A binder to this bacterial rhodanese domain-containing protein has to cover a chemically mixed surface, where nonpolar helical side chains lie among charged groups and beside a largely polar N-terminal segment. Any polar group that it shields from water needs a new partner.

The target sequence is: MPYQINFNMSIECIDKDELLRRINEKSASDFVIVDTVAKYDGNKYKIKGAKTVPYPEVVDRRSELAEFDEIIIYCKHKDCIASKKAALGLKLLNIPNVKVYEGGIDEWTALNLPLENE

The starting design, an 80-residue minibinder, is: MKIKFEAEGHSALVYVEKDEDYPNTATLTVIVQEYKKITMYALEAVVPADISDKEIIRVSLLALAQVGIKPIKMRRLPPN

Predicted structure:
């Protein structure tokens, strides 16, 4: 059976503190937070300010995301690779400045960080 | 479409599979084999389901570059 190694040092990841800083920062660059899981996994909440783009639609809807200077994608939890696959897809299609929040909605919720309803 | 790439110390197989549940998306898979090792790497990226053959080749070369692989030979494999 093939042994898989995570290829990627080319997809920049940010942690909860960096994401929270962007949400709270008053003079931050133009950014969008992308929730890839809210409609498919029954999640009632998303990270405050997030745009819901279900995982299968992210690349198809890349023009909606490209208008922002920075794109931050998250999925359910640290071991979910869906956000990284979508981010790599965007990068390979020439969308710049794509990052992944690795902790996902599970970490955000567990730490009682800012949420909003879907 | 399947494509075989050869590089120094590595080979790679690239293919695209449409998603049964999401008709507008597909997954591009790159499997890299290191000649001196029994391990393989896999890289998966979401791509449009209607991605052209030309774009598959371009995206494949970019994906291989992400892991430091520069192919010296490429061939298309028959379907199935």
């Amino acid at each position: 059976m093939p042994y898989q190694i995570n290829f990627n040092m080319s997809i920049e990841c940010i942690d909860k503190d960096e994401l929270l800083r962007r949400i709270n920062e008053k003079s931050a660059s133009d950014f969008v937070i992308v929730d890839t899981v809210a409609k498919y996994d029954g999640n009632k909440y998303k990270i405050k300010g997030a745009k819901t783009v279900p995982y299968p639609e992210v690349v198809d809807r890349r023009s909606e995301l490209a208008e922002f200077d920075e794109i931050i994608i998250y999925c359910k939890h640290k071991d979910c690779i869906a956000s990284k696959k979508a981010a790599l897809g965007l990068k390979l299609l020439n969308i710049p400045n794509v990052k992944v929040y690795e902790g996902g909605i599970d970490e955000w919720t567990a730490l009682n960080l800012p949420l909003e309803n879907e | 479409m399947k494509i075989k790439f050869e590089a120094e110390g590595h080979s790679a197989l690239v293919y695209v599979e449409k998603d049964e549940d999401y008709p507008n998306t597909a997954t591009l898979t790159v499997i890299v084999q290191e000649y001196k090792k029994i391990t393989m790497y896999a890289l998966e990226a979401v791509v449009p389901a209607d991605i052209s053959d030309k774009e598959i080749i371009r995206v494949s070369l970019l994906a291989l570059a992400q892991v430091g692989i520069k192919p010296i030979k490429m061939r298309r494999l028959p379907p199935n």

All structures here are modelled, and every effect reflects a computed assessment of the interface rather than a measurement.

At the start, strand 4 of the binder runs from the target's N-terminal segment across target K85, A86 and L88, while binder helix 1 rests against target L92. Residues belong to the binder unless marked as the target's. Each trial is built on and compared with the working design, the best variant up to that point.

Trial 1 makes Q33R in strand 3, where the glutamine has no lasting contact with the target. The mutation is predicted to be neutral and is not kept. The arginine finds no partner either, and a hydrogen bond from Q66 to target K91 disappears without evident cost.

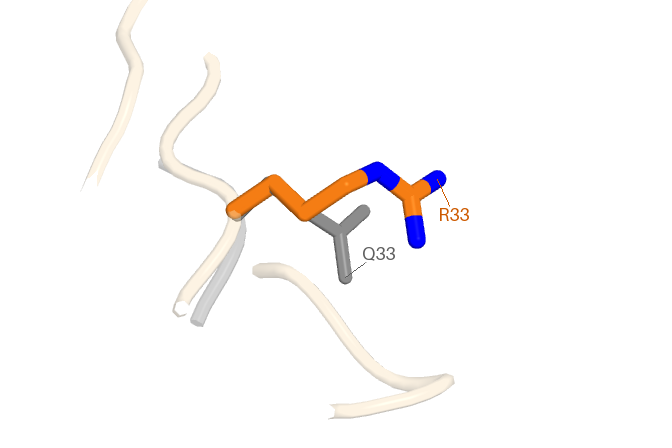
Q33R, with the old side chain gray and the new one orange; target residues, blue in these close-ups, are too distant to be drawn here. In every panel, a dashed line is a polar contact in that particular model; only those that persist from model to model count as bonds in the text.

Trial 2 makes V59H in helix 1, replacing a valine that lies against target L92. Predicted affinity is much lower, and the variant cannot be placed reliably on the target. A larger, polar ring probably fits poorly against the leucine.

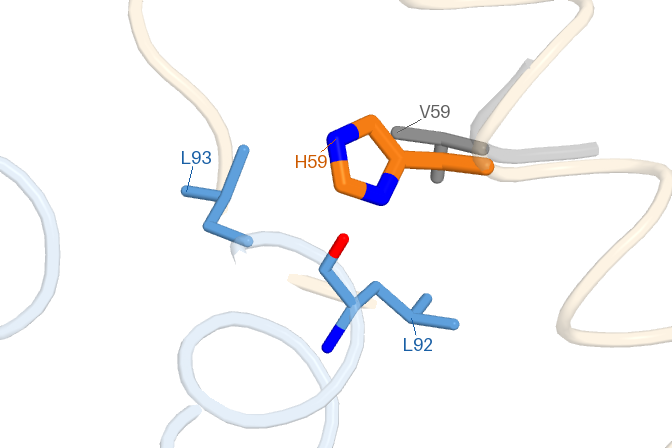
V59H overlaid on the working design's pose, with target L92 and L93.

Trial 3 is E44S+A63L+Q66F. In strand 4, E44 forms a salt bridge with target K85; in helix 1, A63 touches target L92 and Q66 hydrogen bonds to target K91. The calculation strongly disfavors the set and yields no dependable binding mode. Lost polar pairings and added bulk on the helix may both contribute.

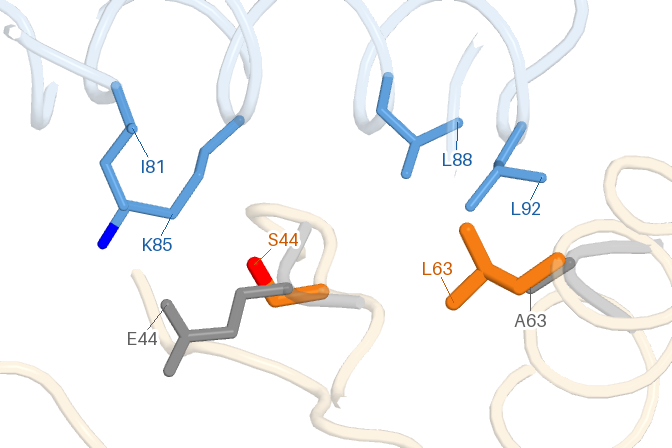
E44S and A63L overlaid on the working design's pose, with target I81, K85, L88 and L92.

Trial 4 makes A45V in strand 4, where the alanine methyl meets target L88. This is predicted to be harmful, and the binder's placement becomes uncertain. The strand may sit too close to the target helix to admit a branched side chain.

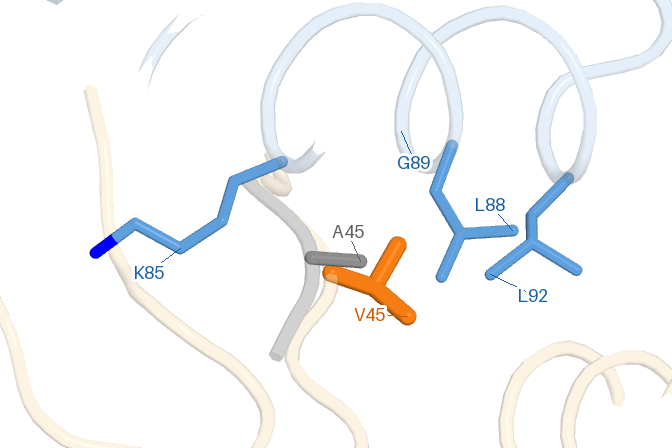
A45V overlaid on the working design's pose, with target K85, L88, G89 and L92.

Trial 5 is Y22D+A42E+I57V. The loop residue Y22 leans on target Y40 and P56, A42 in strand 4 touches target Q4, and I57 in helix 1 has no regular target partner. The combination is predicted to diminish binding greatly. No trustworthy complex emerges, so exchanging an aromatic contact for a short carboxylate at position 22 is only one possible cause.

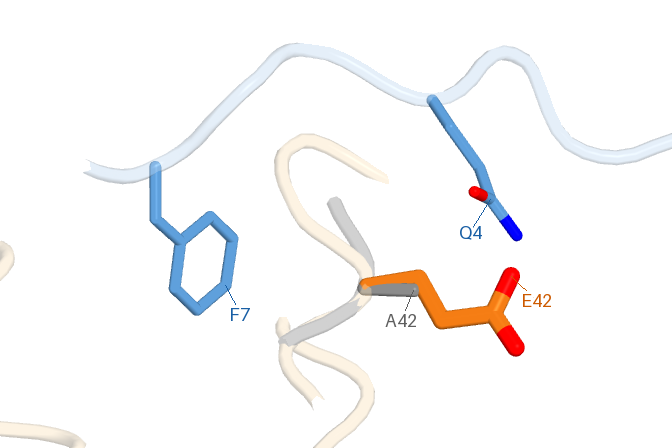
A42E overlaid on the working design's pose, with target Q4 and F7.

Trial 6 is V32I+P48L+V59E. V32 in strand 3 does not engage the target, P48 in strand 4 contacts target V59 and L93, and the binder's own V59 meets target L92. The set is predicted to be highly deleterious, leaving the binding geometry unresolved. A charge beside the leucine is a plausible liability, as is extra bulk at position 48.

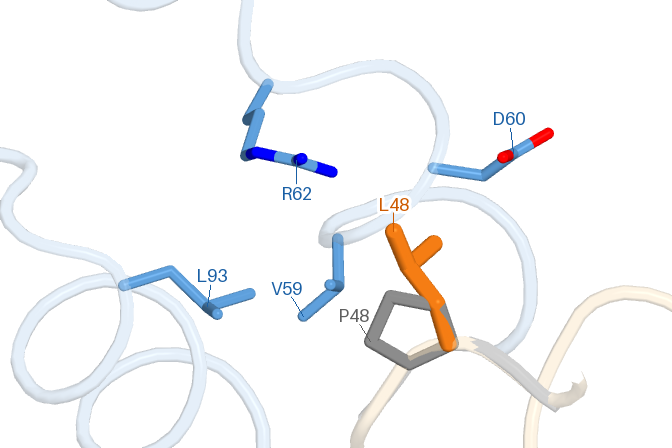
P48L overlaid on the working design's pose, with target V59, D60, R62 and L93.

Trial 7 makes A42E alone, replacing the alanine that touches target Q4. The mutation is predicted to be beneficial and enters the working design. E42 forms backbone hydrogen bonds with the backbone of target I5 and F7, suggesting that the N-terminal segment pairs better with strand 4, although these bonds do not explain a need for glutamate. The loss in trial 5 therefore seems to require its other mutations.

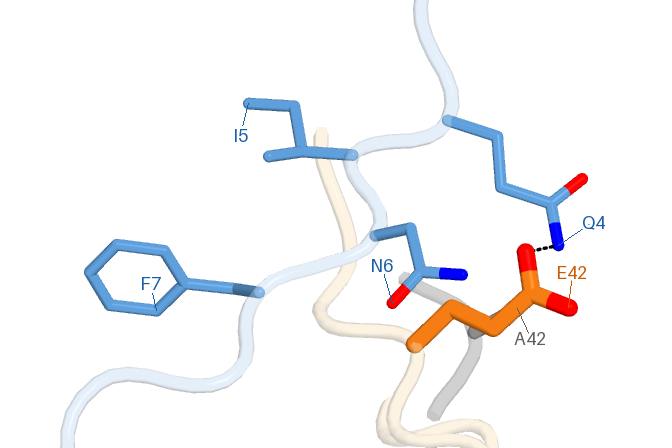
A42E with target Q4, I5, N6 and F7.

Trial 8 repeats Q33R in the new background, where Q33 still lacks a target partner. It is predicted to be harmless but brings no gain and is not retained. R33 stays out of the interface. Elsewhere, T25 hydrogen bonds to the backbone of target P56 and I38 meets target M1, to no apparent advantage.

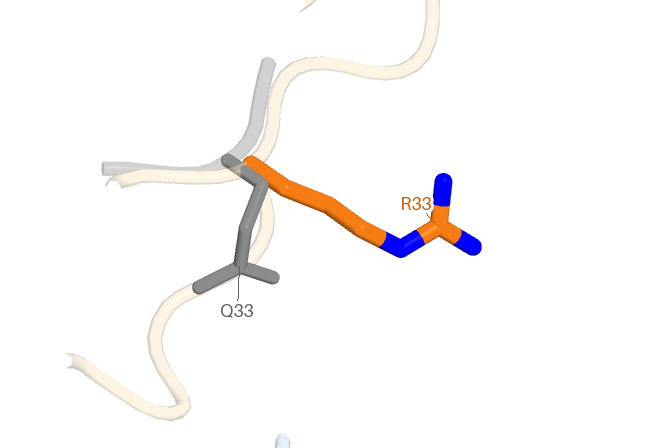
Q33R, with no target residue near enough to be shown.

Trial 9 is E44I+A45V+R58Q. E44 now hydrogen bonds to target N6 besides pairing with target K85, A45 touches target L88, and R58 in helix 1 grazes target L92, L93 and N94. Predicted affinity is far lower, with no reliable docking. A45V was already disfavored alone, and removing the polar contacts of E44 may add to its cost.

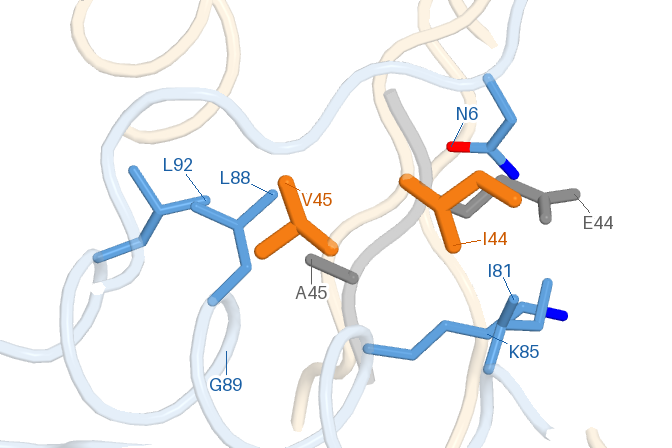
E44I and A45V overlaid on the working design's pose, with target N6, I81, K85, L88, G89 and L92.

Trial 10 makes E44T, changing only the glutamate that engages target N6 and K85. The calculation disfavors it. Threonine still lies against target K85 but makes neither the salt bridge nor the hydrogen bond, probably because it is short and uncharged. New contacts from T25 to target P56 and from Q66 to target M9 do not appear to compensate.

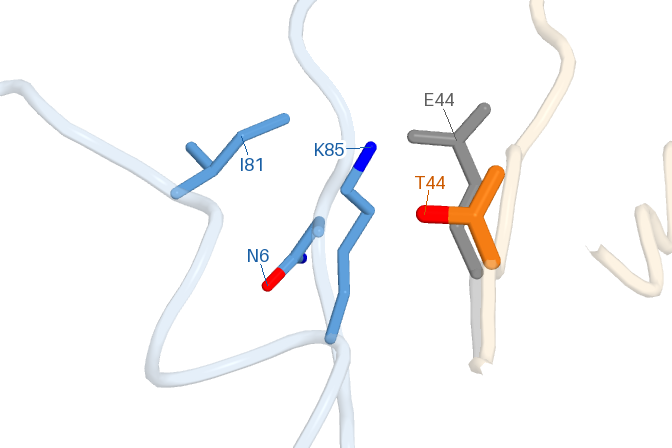
E44T with target N6, I81 and K85.

Trial 11 is Y22F+E44T+V46R. Y22 touches target Y40 and P56, and E44 engages target N6 and K85. V46 in strand 4 nestles among target Y55, V59, K85 and A86, with a main-chain hydrogen bond to that lysine. The set is predicted to be very harmful, and no credible arrangement is found. The loss exceeds that of E44T alone, plausibly because a long, charged arginine cannot occupy the valine's mostly nonpolar niche.

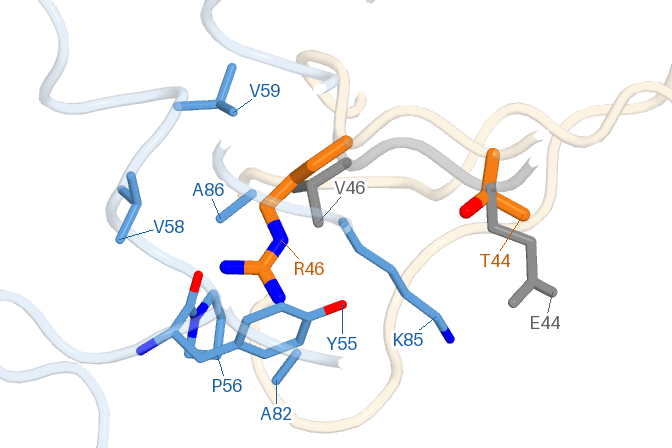
E44T and V46R overlaid on the working design's pose, with target residues including Y55, V59, K85 and A86.

Trial 12 is T25L+I38N+E42A. T25 in strand 3 contacts target P56, I38 in strand 4 brushes target Y3, and E42 pairs with the backbone of target I5 and F7. The combination is predicted to boost binding greatly and becomes the working design. L25 rests on target P56, N38 has no stable contact, and the restored A42 pairs backbone to backbone with target N6. In the loop, N24 gains hydrogen bonds to target D60 and the backbone of target P56, while Y22 trades target Y40 for target Y55. E44 loses its salt bridge, which thus seems dispensable in this background. Leucine may suit the nonpolar proline ring and help seat the loop, but no mutation can be credited individually.

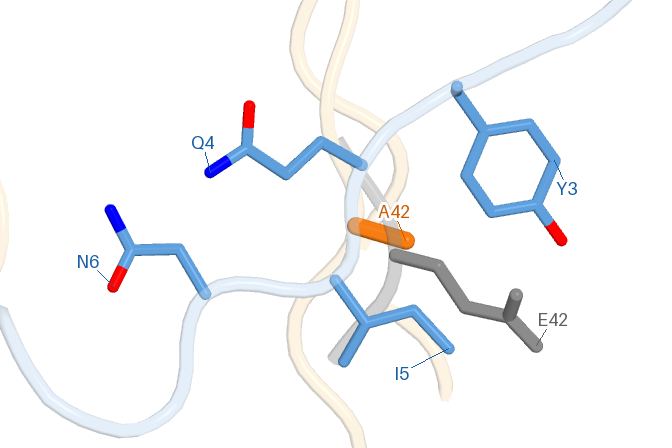
E42A with target Y3, Q4, I5 and N6.

Trial 13 makes N24Y, replacing the loop asparagine that hydrogen bonds to target P56 and D60. Predicted affinity is much lower. The tyrosine leans on target P56, the hydrogen bonds vanish and the binder shifts, which suggests that the small amide helps fix its position.

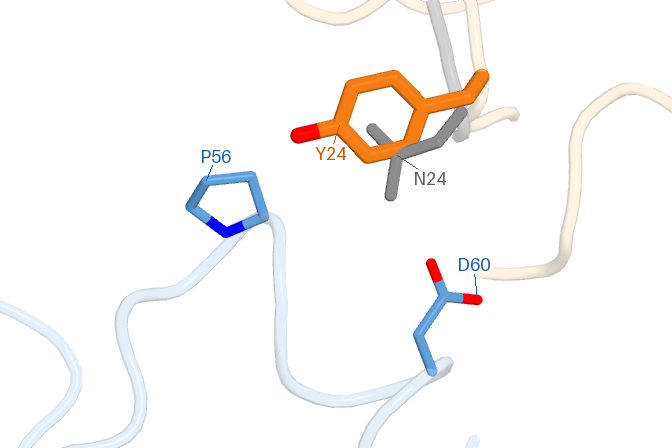
N24Y with target P56 and D60.

Trial 14 is Y22D+A42P+E44T. Y22 contacts target Y55 and P56, A42 pairs with target N6, and E44 lies along target K85. The set is predicted to be strongly deleterious, and the binder docks differently. D22 loses touch with the target, P42 meets target M9 and L88, and T44 takes over the backbone bond to target N6. Proline lacks an amide hydrogen and may upset the strand pairing, compounding the loss of the aromatic ring.

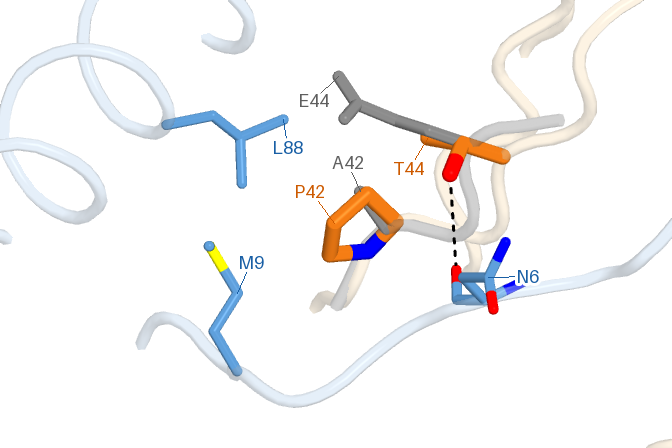
A42P and E44T with target N6, M9 and L88, the previous binder overlaid on the new pose.

Trial 15 is A42M+L43P+A45L, all in strand 4. A42 bonds to target N6, L43 lightly contacts target N6 and L88, and A45 sits against target L88. The calculation heavily disfavors the variant. M42 has no consistent partner and P43 only skims target L88. L45 reaches target L88, G89 and L92, but V46 parts from target Y55 and V59, and T27 loses a hydrogen bond to target K85. The leucine may lever the strand away, and the proline may distort it.

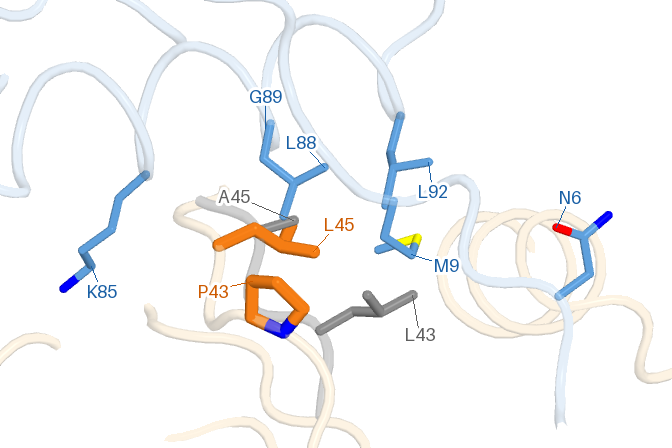
A45L and L43P with target N6, M9, K85, L88, G89 and L92.

Trial 16 is A45N+V46Y+R58H. A45 touches target L88, V46 fills its niche by target Y55, V59, K85 and A86, and R58 grazes target L92 through N94. The mutations are predicted to diminish binding sharply. In a different binding mode, N45 contacts target Y3 and Q4 and hydrogen bonds to the former's backbone, Y46 just reaches target P2, and H58 has no lasting contact. The enlarged strand residues probably no longer fit against the target helices.

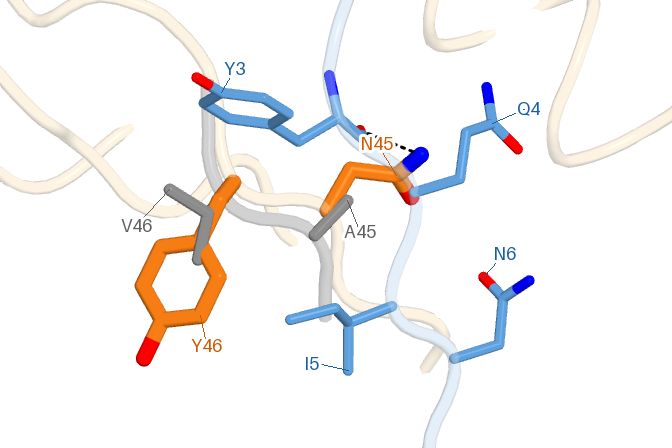
V46Y and A45N with target Y3, Q4, I5 and N6, the previous binder overlaid on the new pose.

Trial 17 makes P48W in strand 4, where the proline rests on target V59. It is predicted to be very harmful. Tryptophan touches target V59 and L93, so the contacts alone do not explain the result; its bulk or the loss of proline's rigidity may be responsible.

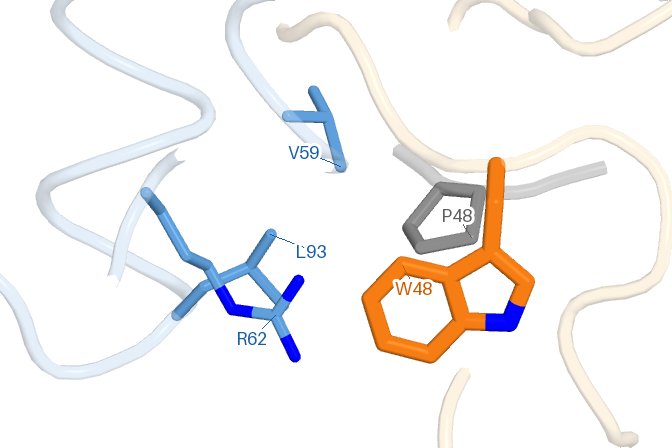
P48W with target V59, R62 and L93.

The best design overall is that of trial 12, which differs from the start by T25L+I38N and has much higher predicted affinity. Its sequence is: MKIKFEAEGHSALVYVEKDEDYPNLATLTVIVQEYKKNTMYALEAVVPADISDKEIIRVSLLALAQVGIKPIKMRRLPPN

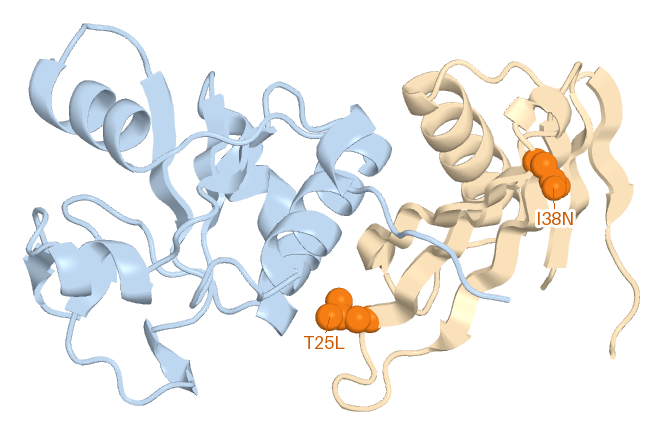
The final complex, with the target pale blue, the binder pale orange and side chains that differ from the start as orange spheres.

The predictions favor a binder that holds strand 4 close to the target with compact side chains: alanine at 45 against target L88, valine at 46 among target Y55, V59, K85 and A86, and proline at 48 on target V59. Backbone hydrogen bonds from positions 42 and 46 secure this strand. Alanine or glutamate can serve at 42, depending on the background, and glutamate is preferred to threonine at 44, beside target K85. Around target P56 and D60, the favored arrangement is an aromatic residue at 22, a small hydrogen-bonding amide at 24 and, less certainly, leucine at 25. On helix 1, nonpolar V59, L62 and A63 cover target L92.

The predictions argue against larger residues at 45 and 48, a polar residue at 59 and an aromatic ring at 24. On the weaker evidence of combined mutations, they also disfavor bulk or charge at 46, aspartate at 22 and proline at 42 or 43.